# Mutating a minibinder against 3-hydroxylacyl-ACP dehydratase

Target, from a Gammaproteobacteria bacterium: MKLDRNAICELIPHAGTMCLLDGVETWDENRIICTARTHYSPDNPLRSARGVPAITALEYGAQAMAVHGGLRARIQRRCISNGYLAAVHDARFHIDRLDLVQQPLIIDAVRLISSDMNQIYQIEIRATKLSIAEARLTIINLLELER

Starting binder, 94 residues: GKTLIHTNDKKELTLAEPRADLAEVRRRLRADPEIKTVIVEFNSDEATDELVAELKKFIYDELDDIYNDDSDDDSEYTFPLGLGGFTHIISMKK

Predicted structure:
């Protein structure tokens, strides 16, 4: 099931230029594949004097996890709970700057572990055949109203 | 409100206000390498898109400097995810 940018921005707490993803290509209970072209946009809010650093790929991964969590919550008819990125493990970046990649990013997020408080995903980001980044991300859900 | 920047017993540096002096945060992070976590607390009413972007830009700029400084080891970092706007936590783990 595909989603466009407007649908994505309704599922996460970001709007405007801070909503970095532009599409969901497919997803299921344990995996989501997103696309983005904002990494080479002049108005990317994470742009600095050094361009858009490769480490910001982690934010693209975190937003993919948030979209996936929102989609899963919607199917289960639950409220979307607040969460935060608690840990990054085994992070590898194979380039220095995202803004020099003139191809769409593919953000591939696979859910490894799901508990009441913790969600752990393996994140891989690529552009065509170019591997850009991988990391294992942990999100901790805040204790708020859930079904 | 006044900005509170303090470090607790777990070596967590907390910013009680999102418009805290980020230059001071940077100085404290670089002065004490045992600080692995930065917590930014603010109400959801204060969490505008522009403020979140400014905080995340600062966070990723600092991590980029640390990652590219002189270490290529597989250091682990913990980052706040700005969902909901209540708590933003940055943690750096080895």
């Amino acid at each position: 099931m595909k989603l466009d940018r407007n649908a994505i921005c309704e599922l996460i707490p970001h709007a405007g230029t801070m909503c970095l993803l532009d599409g969901v290509e497919t997803w299921d209970e344990n995996r989501i594949i997103c696309t983005a072209r904002t990494h080479y946009s002049p108005d990317n809010p994470l742009r600095s004097a050094r361009g858009v650093p490769a480490i910001t790929a982690l934010e693209y991964g975190a937003q993919a996890m948030a979209v996936h969590g929102g989609l899963r919550a919607r199917i289960q008819r639950r409220c979307i709970s607040n969460g935060y990125l608690a840990a990054v493990h085994d992070a590898r970046f194979h380039i220095d700057r995202l803004d020099l990649v003139q191809q769409p990013l593919i953000i591939d997020a696979v859910r490894l572990i799901s508990s009441d408080m913790n969600q752990i995903y393996q994140i891989e980001i690529r552009a065509t055949k170019l591997s850009i980044a991988e990391a294992r991300l942990t999100i901790i859900n805040l204790l708020e109203l859930e079904r | 409100g006044k900005t509170l920047i303090h470090t607790n017993d777990k070596k967590e540096l907390t910013l009680a206000e999102p418009r805290a002096d980020l230059a001071e945060v940077r100085r404290r992070l670089r002065a004490d390498p045992e600080i692995k976590t930065v917590i930014v607390e603010f109400n959801s009413d204060e969490a505008t898109d522009e403020l979140v972007a400014e905080l995340k830009k600062f966070i990723y700029d600092e991590l980029d400097d640390i990652y590219n400084d002189d270490s290529d080891d597989d250091s682990e970092y913990t980052f706040p995810l700005g969902l909901g706007g209540f708590t933003h936590i940055i943690s750096m783990k080895k």

The target site included loops around H14, M18 and P45 to R50, a helix bearing I55 and E59, and a strand from Y84 to V88. The binder's helix 2 initially lay against the loops and helix, while its strand 3 paired with the target strand. Every structure and binding effect described here was computed, not measured.

Each trial began from the baseline, the best design so far. Residues belong to the binder unless marked as the target's.

## Trial 1: D74->A, E76->Y, G84->L

Loop residues D74 and G84 had no steady contacts, and E76 on strand 3 grazed target V88 and H89. Predicted verdict for this variant: equivalent binder. The baseline stayed.

All three replacements only brushed the target, probably burying too little surface to matter.

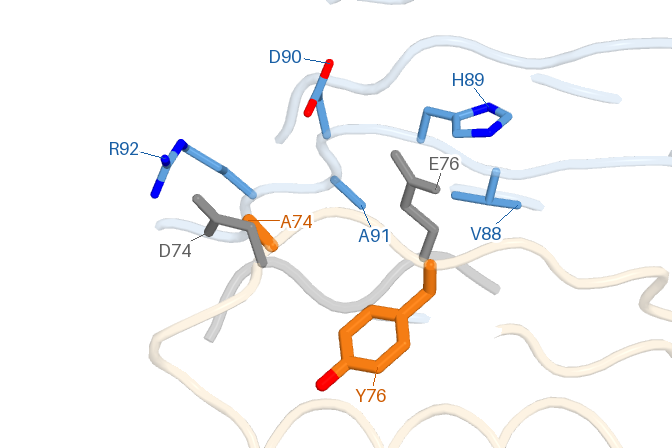
E76->Y and D74->A near target V88 to R92, with old side chains gray, new ones orange and target residues blue. Each close-up shows one of several predicted models, with close polar atoms joined by dashes; the discussion ignores those that don't recur across predictions.

## Trial 2: L63->I, D65->N, L81->V

On helix 2, L63 grazed target I55 and D65 formed a salt bridge with target R50. L81 on strand 3 packed against target A62, Y84 and I139. The model said these mutations left the interface about as strong, so the baseline stayed.

I63 packed against target I55, but N65 lost the bridge and the shorter V81 kept only glancing contacts. The gain may have offset the losses.

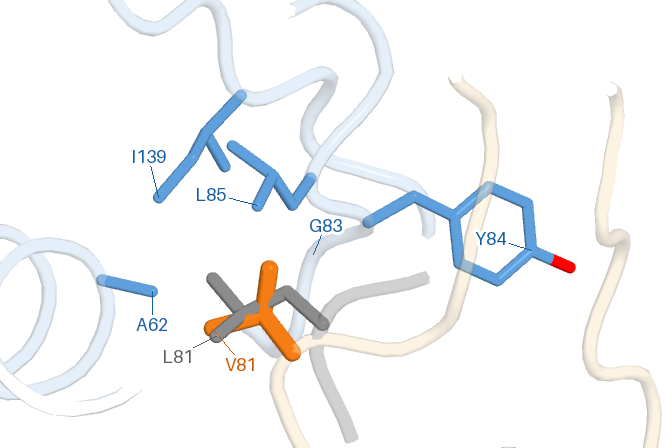
L81->V near target A62, Y84, L85 and I139.

## Trial 3: D61->N, Y77->F, L81->M

D61 on helix 2 brushed target S48, R50 and P53. On strand 3, Y77 shared a backbone hydrogen bond with target V88, and L81 packed as before. Summary of the prediction: a neutral change, not adopted.

The variant could not be placed reliably, so contacts offered no explanation.

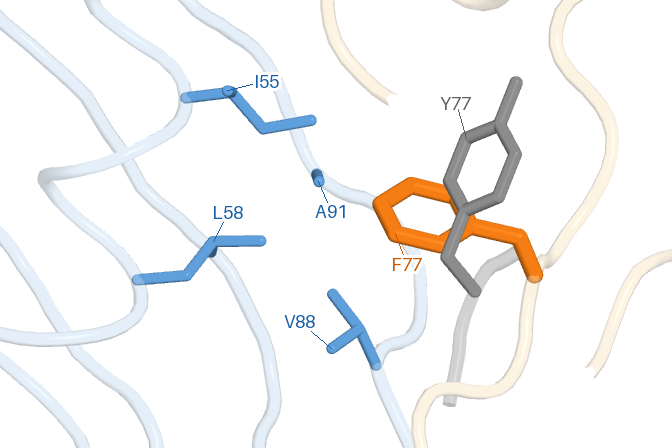
Y77->F near target I55, L58, V88 and A91.

## Trial 4: I5->T, P18->N

Neither I5 on strand 1 nor P18 on helix 1 steadily touched the target. I'd call the pair a predicted winner for binding, and both entered the baseline.

The replacements made no steady contacts either, but the pose shifted. V52 gained packing against target M18, while D49 and K57 lost theirs against target A15 and S48, respectively. The benefit was presumably indirect.

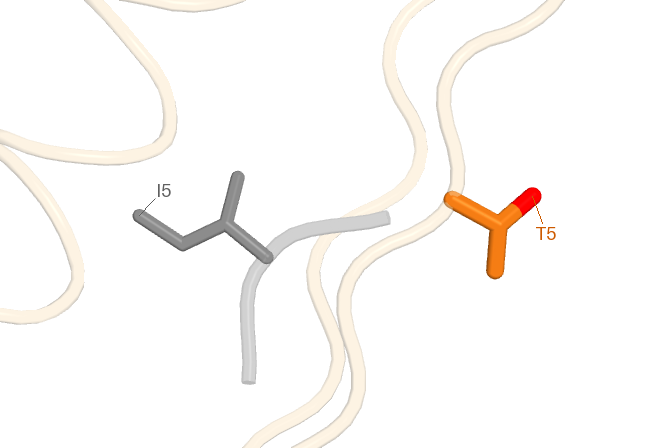
I5->T, with the old binder laid onto the new pose and no target residue close enough to draw.

## Trial 5: S44->A, Y67->L, D69->S, I90->L

Y67 on helix 2 rested against target V88 and A91. Loop residues S44 and D69, and I90 on strand 4, lacked steady contacts. The predicted effect on binding was positive, and all four were carried forward.

L67 only grazed target I55 and A91, while L81 gained packing against target Y84. Strand 3 may have settled better, but no single mutation could be credited.

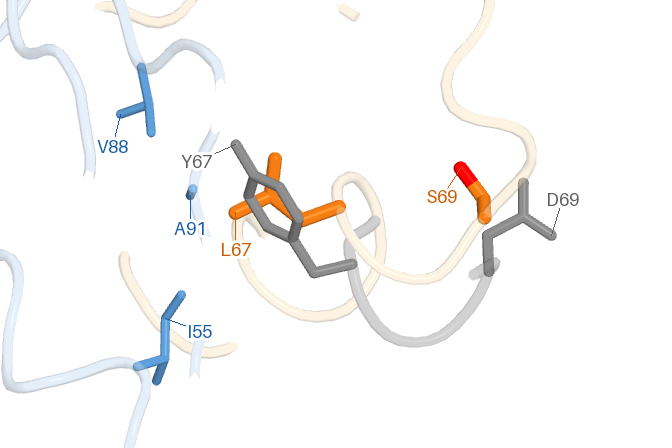
Y67->L and D69->S near target I55, V88 and A91.

## Trial 6: L67->F, H88->K

L67 lightly touched target I55 and A91, and H88 on strand 4 had no steady partner. Predicted verdict for this variant: impaired binder. The baseline stayed.

F67 packed against target I55, V88 and A91, but D49 lost its contacts with target G16 and T17. Fitting the ring may have displaced the other end of helix 2, though K88 could also have contributed.

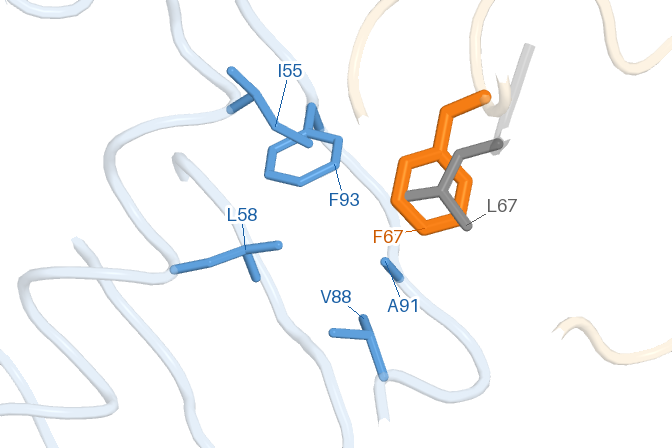
L67->F near target I55, L58, V88, A91 and F93.

## Trial 7: E76->R, L81->H

E76 grazed target A86. L81 nestled among target A62, G83, Y84 and I139, with a backbone hydrogen bond to target G83. The model said the pair weakened the interface, and it was dropped.

The pose shifted, leaving R76 without steady contacts and H81 just brushing target H89. D49 and T78 also lost contacts. Polar histidine probably suited leucine's largely hydrophobic patch poorly, although the charge reversal was not tested separately.

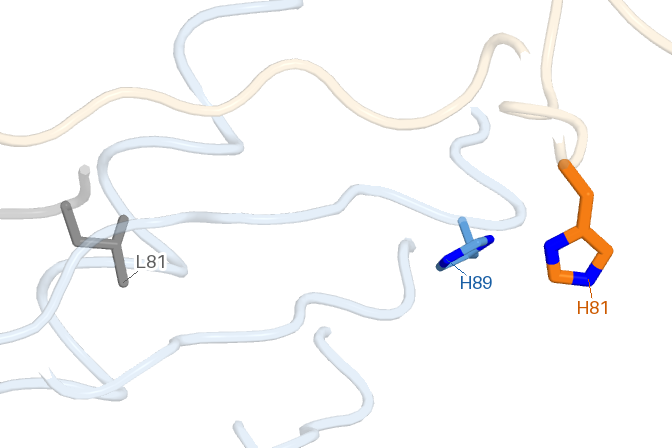
L81->H near target H89, with the old binder laid onto the new pose.

## Trial 8: V52->I, K56->A, L67->G, E76->G

On helix 2, V52 and K56 packed against target M18, and K56 formed a salt bridge with target E59. L67 and E76 made only glancing contacts. Summary of the prediction: a large setback. The baseline stayed.

No reliable pose emerged. Alanine cannot form the salt bridge, and two flexible glycines may have loosened the helix and strand.

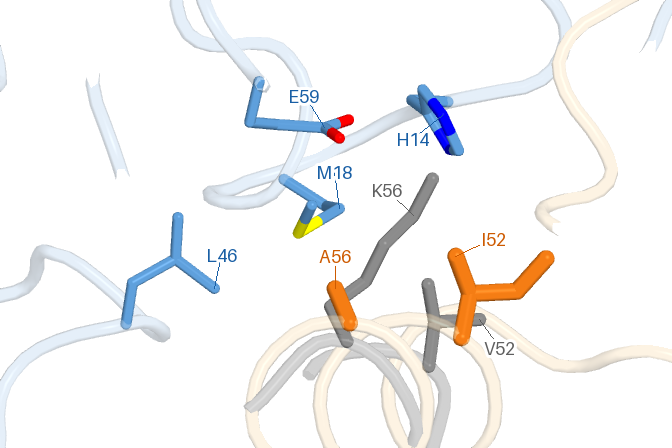
K56->A and V52->I near target H14, M18, L46 and E59.

## Trial 9: L67->F, P80->V

L67 still grazed target I55 and A91, while P80 on strand 3 brushed target G83 and Y84. I'd call this pair a winner for predicted binding, and it became the baseline.

The pose shifted. F67 only skimmed target I55 and V80 had no steady contact, but K56 gained a hydrogen bond to target H14 and K57 packed against target S48. D49 traded its contacts at target G16 to M18 for target A15. Since L67->F also appeared in trial 6, its companion mutation seemed decisive. Removing proline's backbone constraint may have let the sheet reposition.

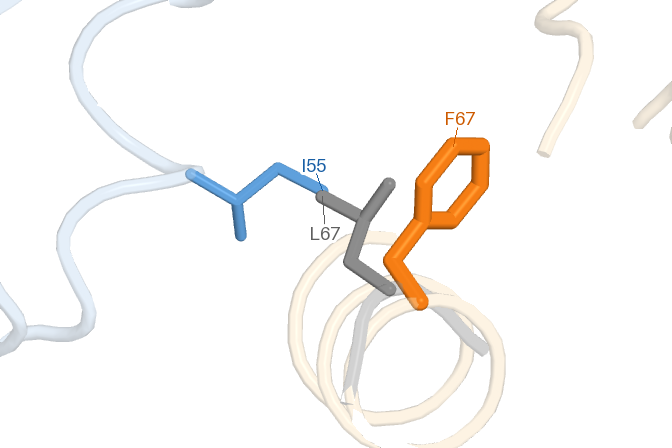
L67->F near target I55, with the old binder laid onto the new pose.

## Trial 10: A53->M, F67->M, S91->D

On helix 2, A53 packed against target P45 and F67 grazed target I55. Strand 4 now paired with the target strand, S91 making backbone hydrogen bonds to target A86 and V88. The predicted effect on binding was negative, so the baseline stayed.

Both methionines kept the old contacts, but D91 lost the backbone bonds, and K57 and Y60 lost some contacts too. Aspartate, charged and a poor strand former, probably disrupted the pairing.

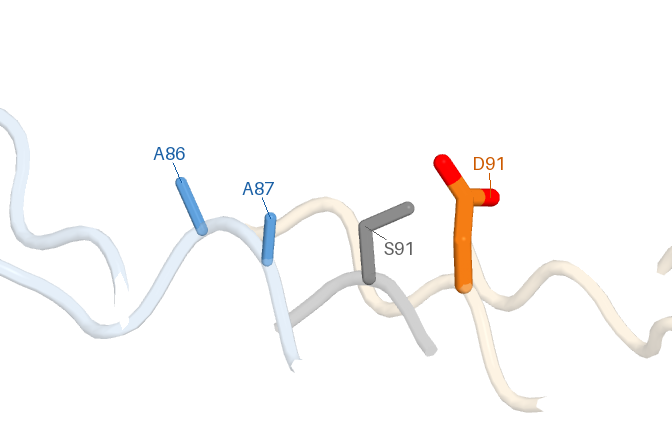
S91->D near target A86 and A87.

## Trial 11: D61->G, D64->Q, G85->R, T87->G

On helix 2, D61 grazed target S48, while D64 bridged to target R50 and packed against target P53. Loop residue G85 lacked steady contacts. T87 on strand 4 paired with target Y84 and leaned on target L142. Predicted verdict for this variant: impaired binder, not adopted.

Q64 gained contacts with target I55 but lost the salt bridge, and G87 lost its backbone pairing. G61 and R85 had no steady partners. The missing bridge and added flexibility plausibly outweighed the gain.

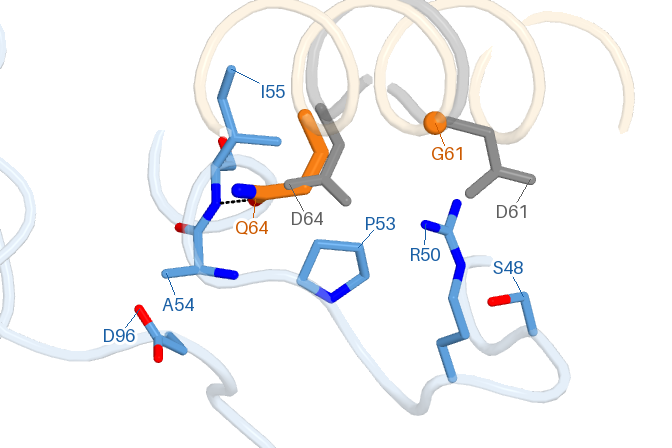
D64->Q and D61->G near target S48, R50, P53 and I55.

## Trial 12: K56->R, D64->L, D65->A

K56 engaged target H14, M18 and E59, and both aspartates formed salt bridges with target R50. The model said these mutations greatly weakened the interface. The baseline stayed.

R56 kept its packing and salt bridge but lost the hydrogen bond to target H14. L64 only grazed target I55, and A65 had no steady contact. Leaving target R50 without either acidic partner was a likely cause, though not an isolated one.

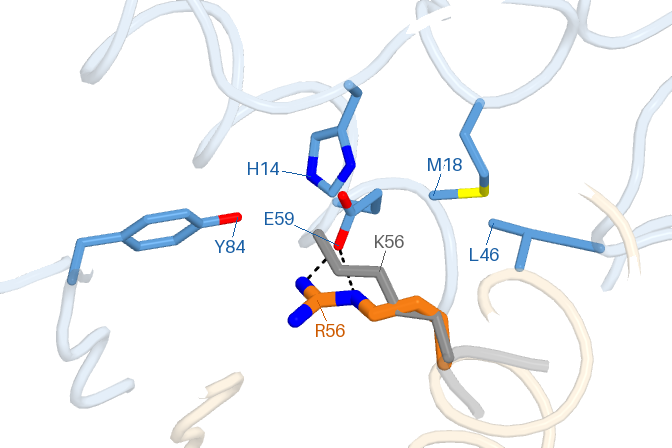
K56->R near target H14, M18 and E59.

## Trial 13: Y60->R, I89->E, M92->L

Y60 on helix 2 packed against target L46, I55, T56 and E59, also hydrogen bonding to the last. On strand 4, I89 lay against target L85 and paired with target A86, while M92 contacted target I55, L58, V88 and F93. Summary of the prediction: a large setback, and nothing was kept.

The pose was too uncertain to read. Placing two charges against largely hydrophobic surfaces was probably costly.

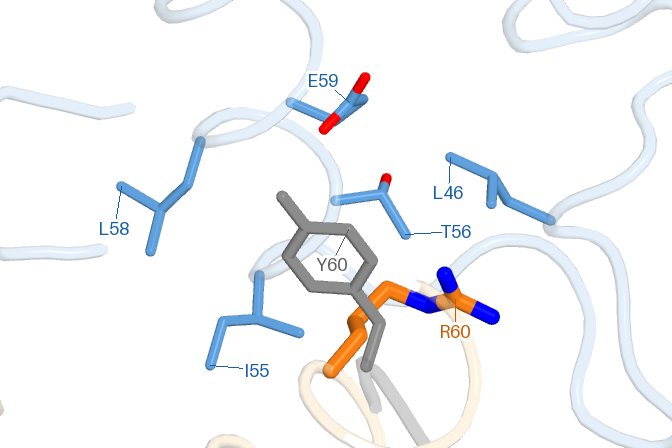
Y60->R near target L46, I55, T56, L58 and E59.

## Trial 14: I59->M, E76->I, H88->K

I59 on helix 2 and E76 had no steady contacts, and H88 grazed target Y84. I'd call this set a predicted winner for binding, and all three joined the baseline.

M59 and I76 made no steady contacts, while K88 brushed target E59, A62 and Y84. A53 gained packing against target M18, and K57 a hydrogen bond to the backbone of target R47. Unlike in trial 6, K88 lay near the acidic target E59, so charge attraction may have helped.

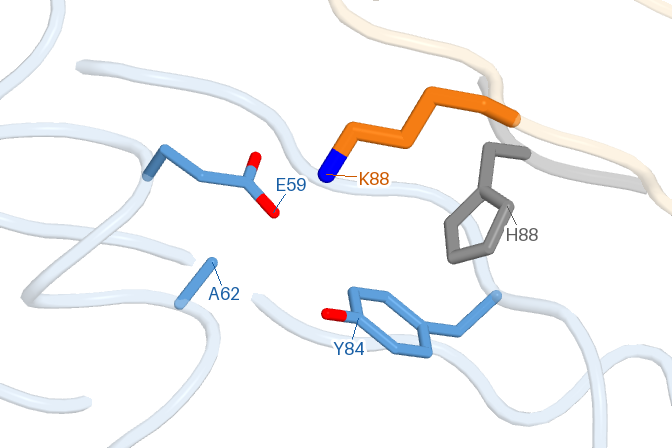
H88->K near target E59, A62 and Y84.

## Trial 15: L13->I, V52->I

Loop residue L13 had no steady contact, and V52 grazed target H14. The predicted effect on binding was negative, so the baseline stayed.

Contacts at both positions were unchanged. A53 gained packing against target P45 and K57 lost its bond to target R47, which did not clearly explain the result.

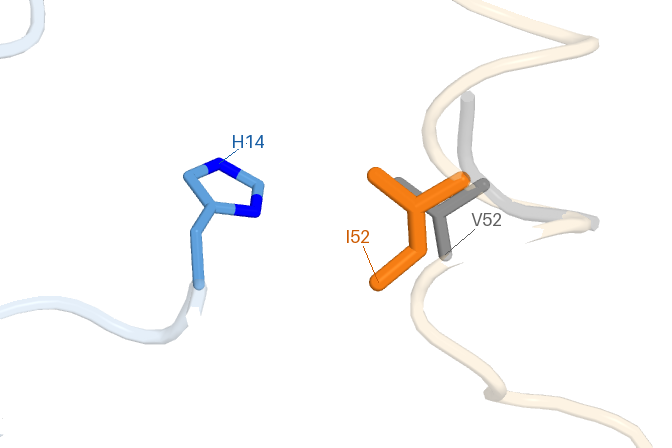
V52->I near target H14.

## The final design and the target's preferences

The best design came from trial 14 and was predicted to bind far better than the start. It carried I5->T, P18->N, S44->A, I59->M, Y67->F, D69->S, E76->I, P80->V, H88->K and I90->L.

Final sequence: GKTLTHTNDKKELTLAENRADLAEVRRRLRADPEIKTVIVEFNADEATDELVAELKKFMYDELDDIFNSDSDDDSIYTFVLGLGGFTKILSMKK

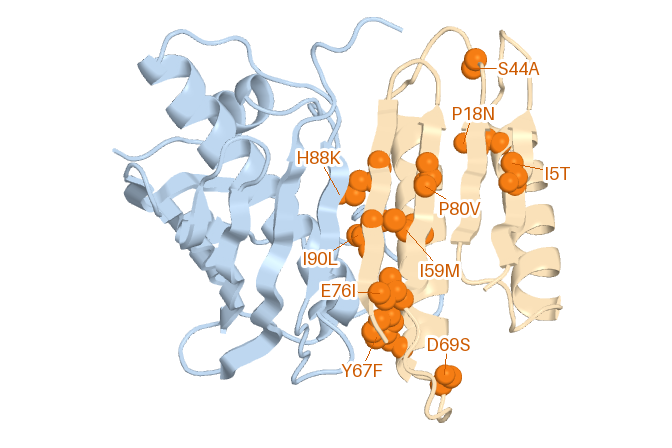
The final complex, with the target pale blue, the binder pale orange and side chains that differ from the start as orange spheres.

The predictions favored a helix and a strand working together, though grouped mutations left individual roles inferred. On helix 2, they favored lysine at 56 for target H14 and E59, tyrosine at 60 for packing and hydrogen bonds, and acids at 64 and 65 for target R50. A53, K57 and F67 added packing.

On strand 4, they favored backbone pairing from I89 and S91 to target A86 and V88, with hydrophobic side chains at 89, 90 and 92 covering target I55, L58, L85, V88 and F93. They disfavored sets that removed those helix charges, put charges at 60, 89 or 91, or introduced glycine into the contacting helix and strands.